# Editing a minibinder against a glucokinase regulatory-like protein

The binder covered an exposed strand edge, with its neighbouring helices and loops, on a glucokinase regulatory-like protein from Bacillaceae. The third strand of this 72-residue minibinder paired with that edge, while its second helix lay against a target helix.

Target sequence: MKIDTASTKEILHVMNKEDQKVALAVQEVLPNVEVAVEFVSELFQKEGRLIYVGAGTSGRTPYVIGALRYAKSVKAKTVALSCNGNSLIGKEADHSIEVVVGPEVLTGFTRLKAASAHKMILNMISTAAMIKVGKAYENLMIDVHVSNEKLKERAIGIICKITGVSYEQASQTLEEANNEVKTAVIMIKTNENYDTAKTLLNNAGGYVRKAIEHYV

Starting binder: SELRRRLQALLPDSRIEIESDPYMLSVVFDVDGERITVAMGGRNLEEDDLSPRDVDLVVGVVAHAAADIRAQ

Folding the sequences together gives this model.
Amino acid sequence: MKIDTASTKEILHVMNKEDQKVALAVQEVLPNVEVAVEFVSELFQKEGRLIYVGAGTSGRTPYVIGALRYAKSVKAKTVALSCNGNSLIGKEADHSIEVVVGPEVLTGFTRLKAASAHKMILNMISTAAMIKVGKAYENLMIDVHVSNEKLKERAIGIICKITGVSYEQASQTLEEANNEVKTAVIMIKTNENYDTAKTLLNNAGGYVRKAIEHYV
Amino acid sequence: SELRRRLQALLPDSRIEIESDPYMLSVVFDVDGERITVAMGGRNLEEDDLSPRDVDLVVGVVAHAAADIRAQ
Repeated sequence: MKIDTASTKEILHVMNKEDQKVALAVQEVLPNVEVAVEFVSELFQKEGRLIYVGAGTSGRTPYVIGALRYAKSVKAKTVALSCNGNSLIGKEADHSIEVVVGPEVLTGFTRLKAASAHKMILNMISTAAMIKVGKAYENLMIDVHVSNEKLKERAIGIICKITGVSYEQASQTLEEANNEVKTAVIMIKTNENYDTAKTLLNNAGGYVRKAIEHYV
Repeated sequence: SELRRRLQALLPDSRIEIESDPYMLSVVFDVDGERITVAMGGRNLEEDDLSPRDVDLVVGVVAHAAADIRAQ
């Protein structure tokens, strides 16, 4: 179909049909996404960095080899994201994810499918790594250093999400916990004061889930 | 953020999209009609929580990716 003569309904239908192909293309590369999940999961304990570099498809094969080499030169692990098979950047990285999504619906509107695929893959990696590490993830999520109003608001939000309490209760408890998010969560979950919650946390090696699970 | 400031200075003609959570930060930008994604995985990666070393890493990767594309 020539998209420039199509009705709005036809344009949207064609775009939706092409978007469905993105999920199927991502499905084909899930084993490679799994490897990236393992890389990120291993870094949670070491404060290491994994660098992903992805180039979209515009009918050319862009070469971002210098970016990958730079990341390696500063000791980051690297993942190449490509929408073309057998890409040169895939050979330069420690791991590659080559998700073939096909041509774009509109020539010169090159952002649609490739960008969607990369976003799906990055979200999958982040989310799956969070789930995989379980107890460690929950502890890392609440490992927020409250140093300004924006981080304080984020900390209150995390407390609300984990404990289910109101904003007002989370805010007050955080203040009572001397801005220590982990201690505030334990105070709410155990209904204990700051000193007791701090002791529970220390006995659990700084792991909030362990402190709560062992509370009797 | 310092990251956004440095990236905007590096790529004044590009729309820079930054998304982050504690475990992933991504930067999407355009150079010479190519759409490039640079992302960093690890922990403590919210845009406003990045260390100077993390900012340097992301900016450096973005700068090299831009140079790669411009050389083509």

All structures and effects on binding here were computational predictions, not measurements. Each candidate was built on the template, meaning the best design up to that point. Residues belong to the binder unless marked as the target's.

## 1. T37->D/L57->V/V61->S

This variant was predicted to lose affinity relative to the starting template. In the second helix, V61 had nestled against target I51, Y70 and A71, whereas serine only grazed that patch. V57 kept target I51 but traded target R49 for V74, and D37 preserved the backbone bond to target G54. Reduced hydrophobic burial is a plausible cause, though no edit was tested alone.

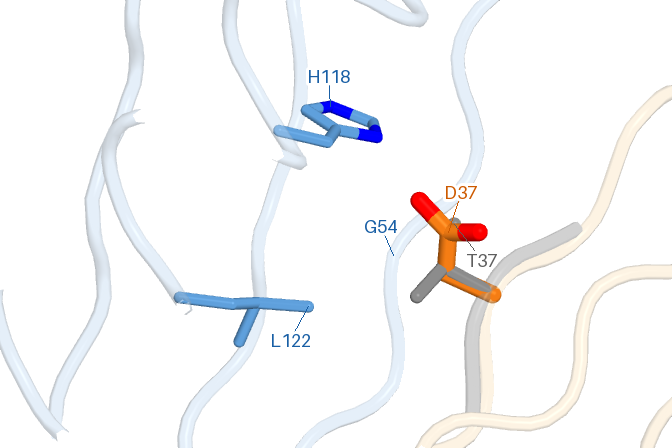
T37->D near target G54, H118 and L122, with the old side chain gray, the new one orange and target residues blue. Only one of the repeated predictions is pictured each time, with dashes for its possible hydrogen bonds; the discussion ignores those that don't recur across predictions.

## 2. P22->Y/A39->Y/D68->S/Q72->S

Following these edits, predicted binding was far weaker. D68 had hydrogen-bonded to the backbone of target I65, G66 and A67, at the start of a helix, where free amide groups favor a negative charge. Serine lost this cap, and S72 let go of target P62 and Y63. Y39 reached target L50 but may have crowded M24, which left target Y52 and L122. Position 22 made no lasting contact either way.

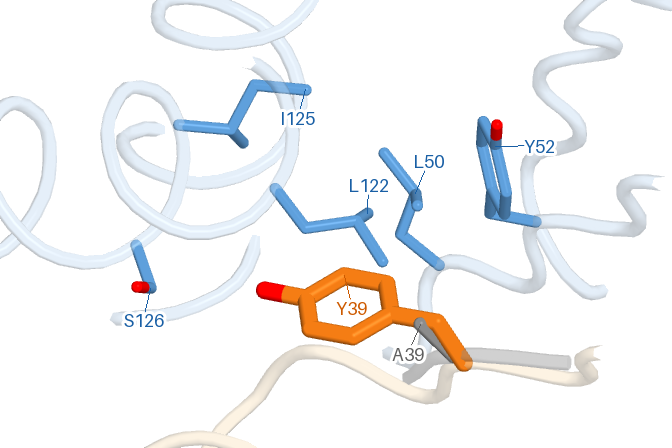
A39->Y among target L50, Y52, L122, I125 and S126.

## 3. D30->E/G42->A/E46->W/D68->M

For modelled binding, this set was detrimental. Methionine cannot cap a helix as aspartate does, and M68 merely rested against target Y63. E30 dropped the salt bridge to target R111. New contacts from A42 to target R49, and from W46 to target V144 and L151, apparently did not compensate.

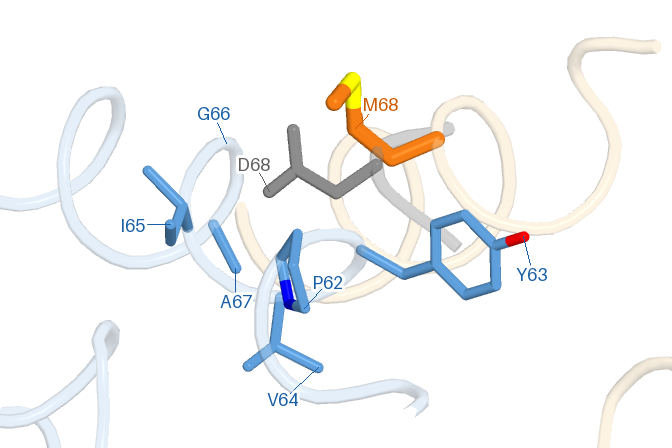
D68->M beside target residues P62 through A67.

## 4. M40->D/D49->M/G60->M/A65->V

For this variant, expected binding was weaker than the template's. D40 gained a salt bridge to target R49, M60 met target Y70, and V65 settled against target V64 and A67. However, M49 exchanged a salt bridge with target R154 for contact with target L151, and M24 lost target L122 and I125. These mixed changes do not clearly explain the result.

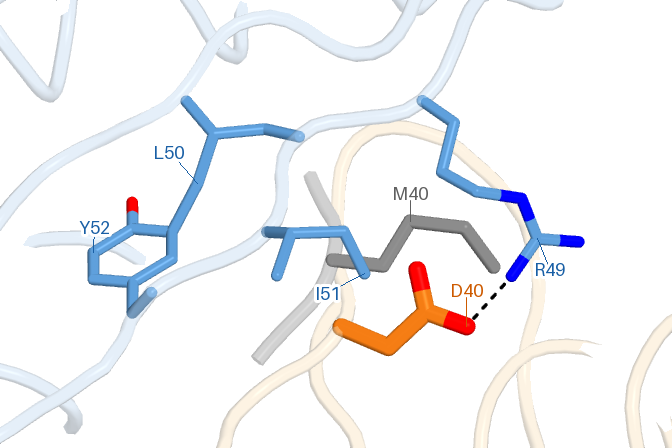
M40->D beside target R49, L50, I51 and Y52.

## 5. M24->Y/A39->W/R43->K/D68->V

The predicted affinity from these edits trailed the template's by a wide margin. V68 abandoned the helix cap for target P62. W39 spread onto target V40 and L50, but Y24 lost methionine's contacts with target Y52, L122 and I125, perhaps because the enlarged side chains competed for space. K43 retained the salt bridge to target E47 but not the hydrogen bond to the backbone of target F44.

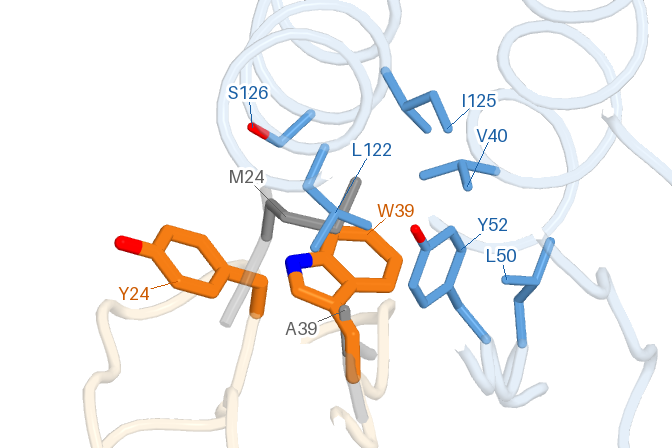
A39->W and M24->Y near target V40, L50, Y52, L122 and S126.

## 6. D30->W/M40->Q/G41->L

This variant was predicted to gain affinity, and it became the template. G41 had offered only a backbone bond to target L50. Leucine kept that bond and added a side chain against target V40, L50 and S126, plausibly filling unused, largely hydrophobic space. Q40 stayed against target R49 and I51 while adding a hydrogen bond to that arginine. W30 gave up the salt bridge to target R111 and found no steady partner. The three edits were carried forward together, so the credit cannot be divided.

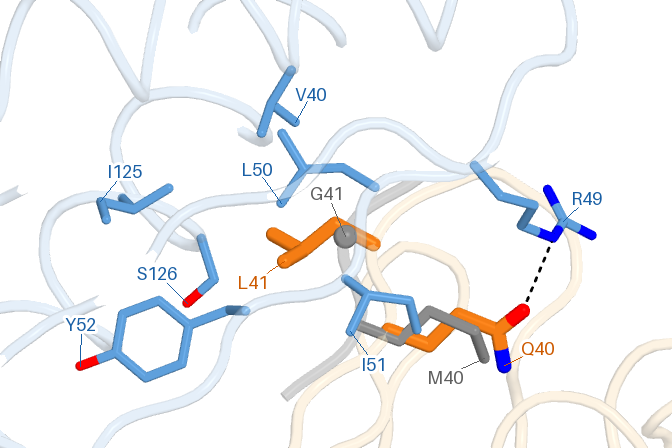
G41->L and M40->Q near target V40, R49, L50, I51 and S126.

## 7. E19->V/G33->N/I69->L

After these edits, the binder was predicted to bind about as strongly as before, and the template stayed. L69 covered target P62 and V64 just as the similarly sized isoleucine had, and N33 only brushed target T110. V19 lost the salt bridge to target K119, suggesting that this pair was dispensable here.

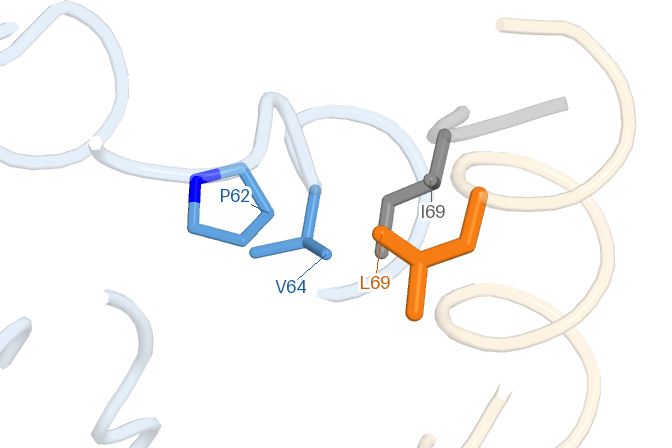
I69->L next to target P62 and V64.

## 8. E34->D/D54->E/D56->S/I69->F

This combination was computed to be detrimental to binding. F69 moved from target P62 and V64 to target A55 and Y63, while I36 lost target A55, so the ring may have been too bulky for a spot that accepted leucine. D34 kept the salt bridge to target R60 and bonded to target S58, but left target P62. E54 still paired with target R49, and position 56 remained marginal.

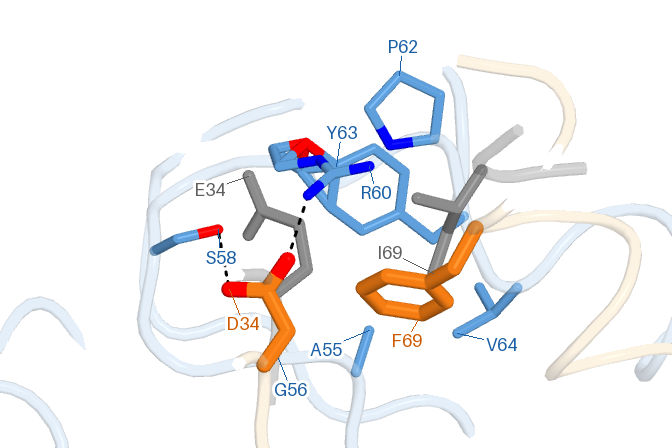
I69->F and E34->D near target A55, S58, R60, P62, Y63 and V64.

## 9. R35->P/T37->E/A65->V/D68->E

Binding for this variant was expected to be far weaker than the template's. E68 kept the charge but lost the helix cap, lying against target P62 and Y63 instead. P35 left target A115, and since proline lacks an amide hydrogen, it may also have distorted the pairing strand. E37 reached target L122 and V65 reached target Y63, apparently without making up the difference.

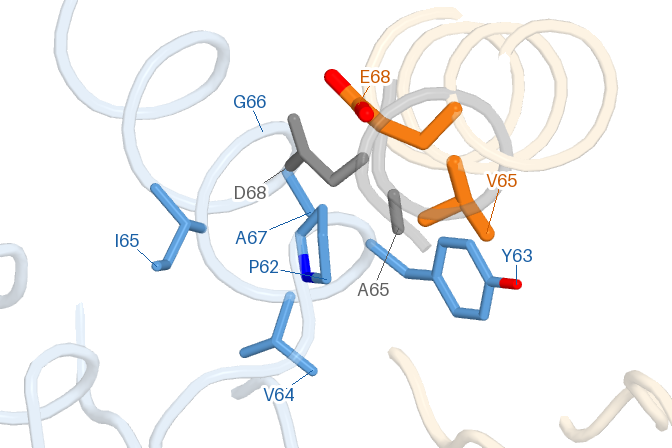
D68->E and A65->V beside target residues P62 through A67.

## 10. T37->S/V38->P/R43->S

The computed affinity with these edits fell far below the template's, and the binder shifted on the target. S37 lost both the backbone bond to target G54 and contact with target Y52, while S43 lost arginine's hydrogen bonds to target F44 and R49. V38 had hardly touched the target, but a proline in mid-strand probably disrupted the geometry its neighbours needed for pairing.

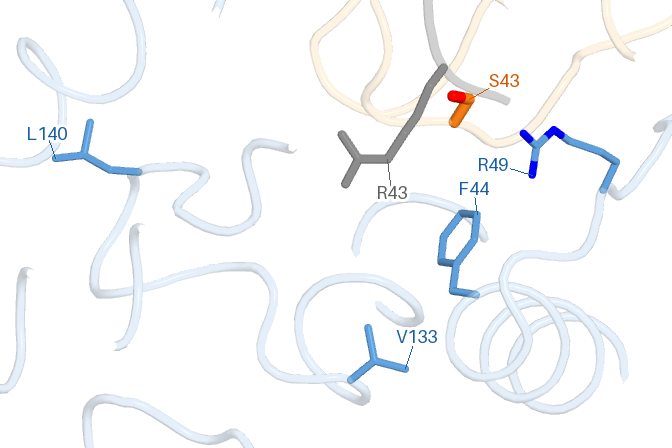
R43->S near target F44, R49, V133 and L140.

## 11. A39->I/L41->D/L45->Q/H64->Y

This variant was predicted to lose a great deal of affinity. D41 held the backbone bond but shed leucine's side-chain contacts with target V40, L50 and S126, and a charge beside that greasy patch was probably costly. Q45 also loosened from target R49. I39 and Y64 kept their predecessors' partners, making them less obvious suspects.

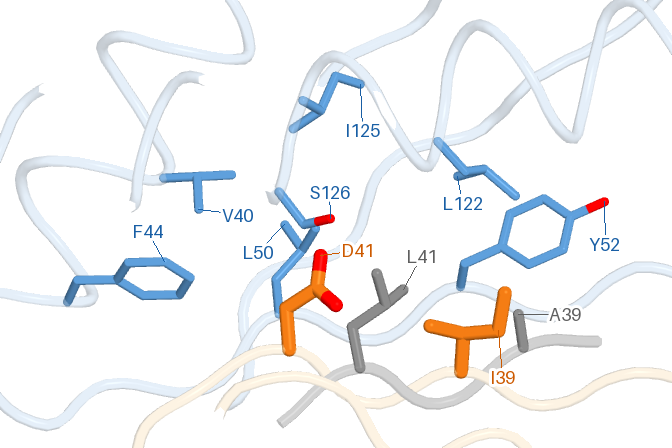
L41->D and A39->I near target V40, L50, Y52, L122 and S126.

## 12. R35->A/V38->L/L57->F

Following these edits, modelled binding was weaker. F57 extended beyond target R49 and I51 to target A71, V74 and A76, and L38 met target I51. A35 swapped contact with target A115 for a backbone bond to target G56. Meanwhile, Q40 lost its hydrogen bond to target R49 and E34 its salt bridge to target R60. The extra packing may have come at the expense of polar fit.

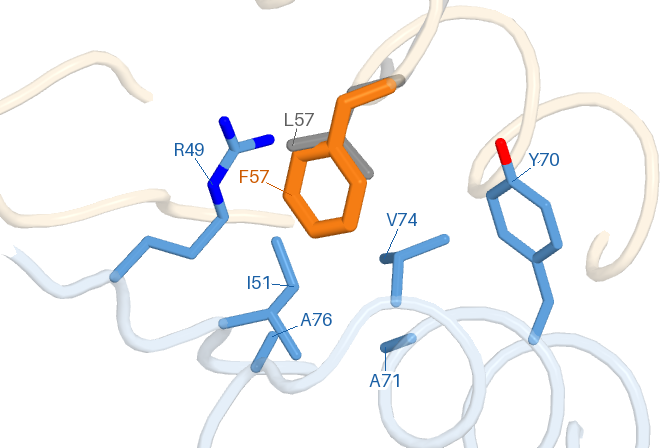
L57->F among target R49, I51, A71, V74 and A76.

## 13. R35->E/H64->R/A65->V

For predicted binding, these edits were unfavorable. R35 had leaned on target A115, whereas glutamate only skimmed the area, and neighbouring E34 came away from target R60 and P62. Adjacent negative charges may have unsettled this end of the strand. R64 kept histidine's contacts with target G66, A67 and Y70, while V65 added little.

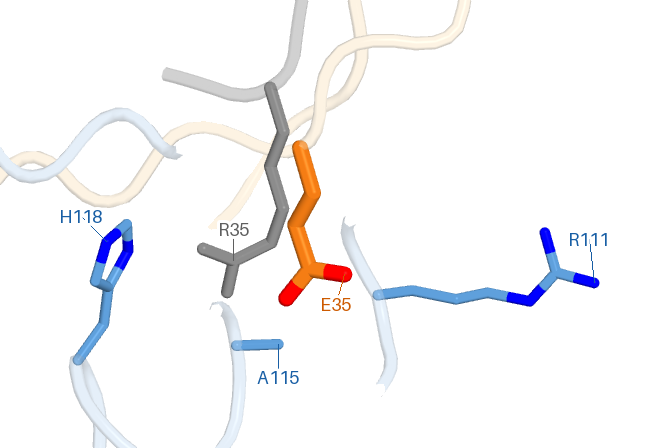
R35->E near target R111, A115 and H118.

## 14. E19->R/V38->A/L57->F

For this candidate, expected binding was much weaker than the template's. R19 could not pair with the likewise positive target K119, and A38 remained peripheral. F57 again spread over the target helix, while Q40 lost target I51, and both Q40 and R43 lost hydrogen bonds to target R49. Crowding by phenylalanine fits both of its appearances, and alanine's poorer strand preference may have added to the cost.

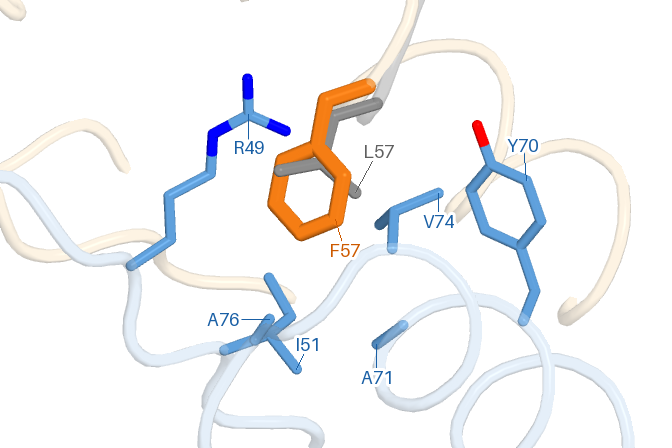
L57->F with target R49, I51, Y70, A71, V74 and A76.

## 15. R35->D/H64->R/D68->E

The affinity modelled for these edits trailed the template's. This time E68 did bond to the backbone, but at target V64, I65 and G66, one residue back from aspartate's position, suggesting a poorer fit for the longer side chain. D35 left target A115 for target T110 and R111, and E34 again lost target R60 and P62. R64 retained the existing contacts.

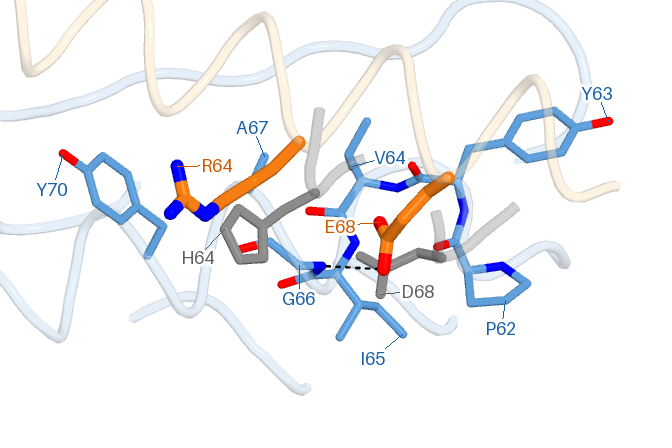
D68->E and H64->R near target V64, I65, G66, A67 and Y70.

## 16. Y23->I/Q40->M/E46->D/R53->E

This variant was predicted to gain affinity, and all four edits passed into the template. I23 kept tyrosine's hydrophobic partners, target F44 and M130, and added target S126. D46 formed a salt bridge with target R154 where glutamate had found no stable partner. Either could have helped, while E53 made no lasting contact. Restoring M40 kept the packing against target R49 and I51, suggesting that glutamine's hydrogen bond was not essential.

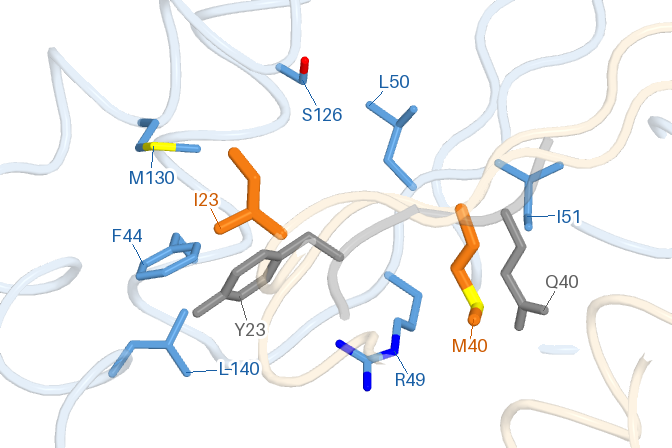
Y23->I and Q40->M near target F44, R49, I51, S126 and M130.

## 17. R35->P/A39->Q/R43->P

With these edits, the binder was predicted to bind far more weakly. P43 lost arginine's salt bridge to target E47, its bond to the backbone of target F44 and its contact with target L140. Polar Q39 stayed paired with target Y52, but both it and M24 lost the hydrophobic target L122. P35 again left target A115 and may have strained the strand.

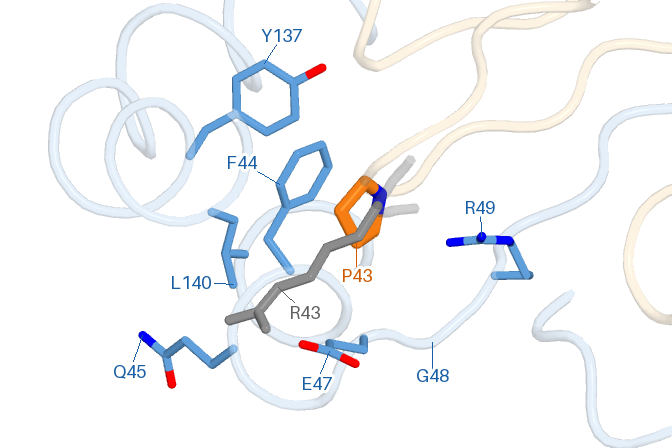
R43->P near target F44, E47, R49 and L140.

## What this target wants from a binder

The best design overall was candidate 16, which differed from the start by Y23->I/D30->W/G41->L/E46->D/R53->E.

Final binder: SELRRRLQALLPDSRIEIESDPIMLSVVFWVDGERITVAMLGRNLDEDDLSPEDVDLVVGVVAHAAADIRAQ

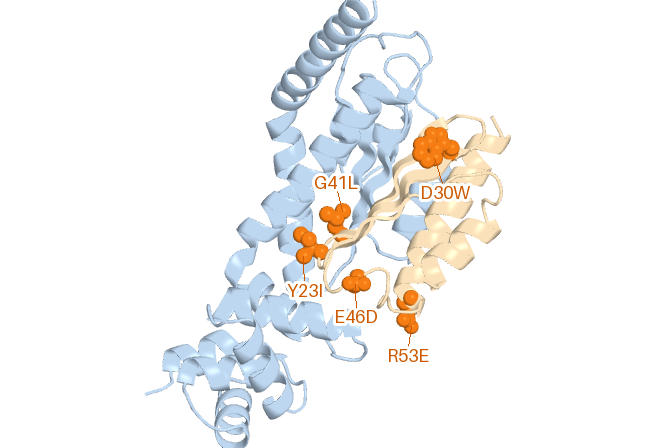
The final complex, with the target pale blue, the binder pale orange and side chains that differ from the start as orange spheres.

Because edits always came in groups, preferences at single positions are inferences. The predictions favored an intact edge strand, with T37, A39 and L41 bonded to the backbone of target G54, Y52 and L50. Around it they favored a small residue at 39, leucine at 41, and nonpolar I23 and M24 over target F44, M130 and L122.

Along the helix, they favored aspartate at 68 to cap target I65 through A67, since every candidate that replaced it fared worse, even with glutamate. Moderately sized aliphatic residues suited 57 and 61 against target I51, and 69 against target P62 and V64. At the rim, the preferred design matched charges, pairing R43 with target E47, and E34, D46 and D54 with target R60, R154 and R49, respectively.

The predictions argued against proline in the pairing strand, acids at 35 or 41, larger residues at 39, phenylalanine at 57 or 69, and replacing R43. Extra contacts seldom paid off when existing ones were disturbed.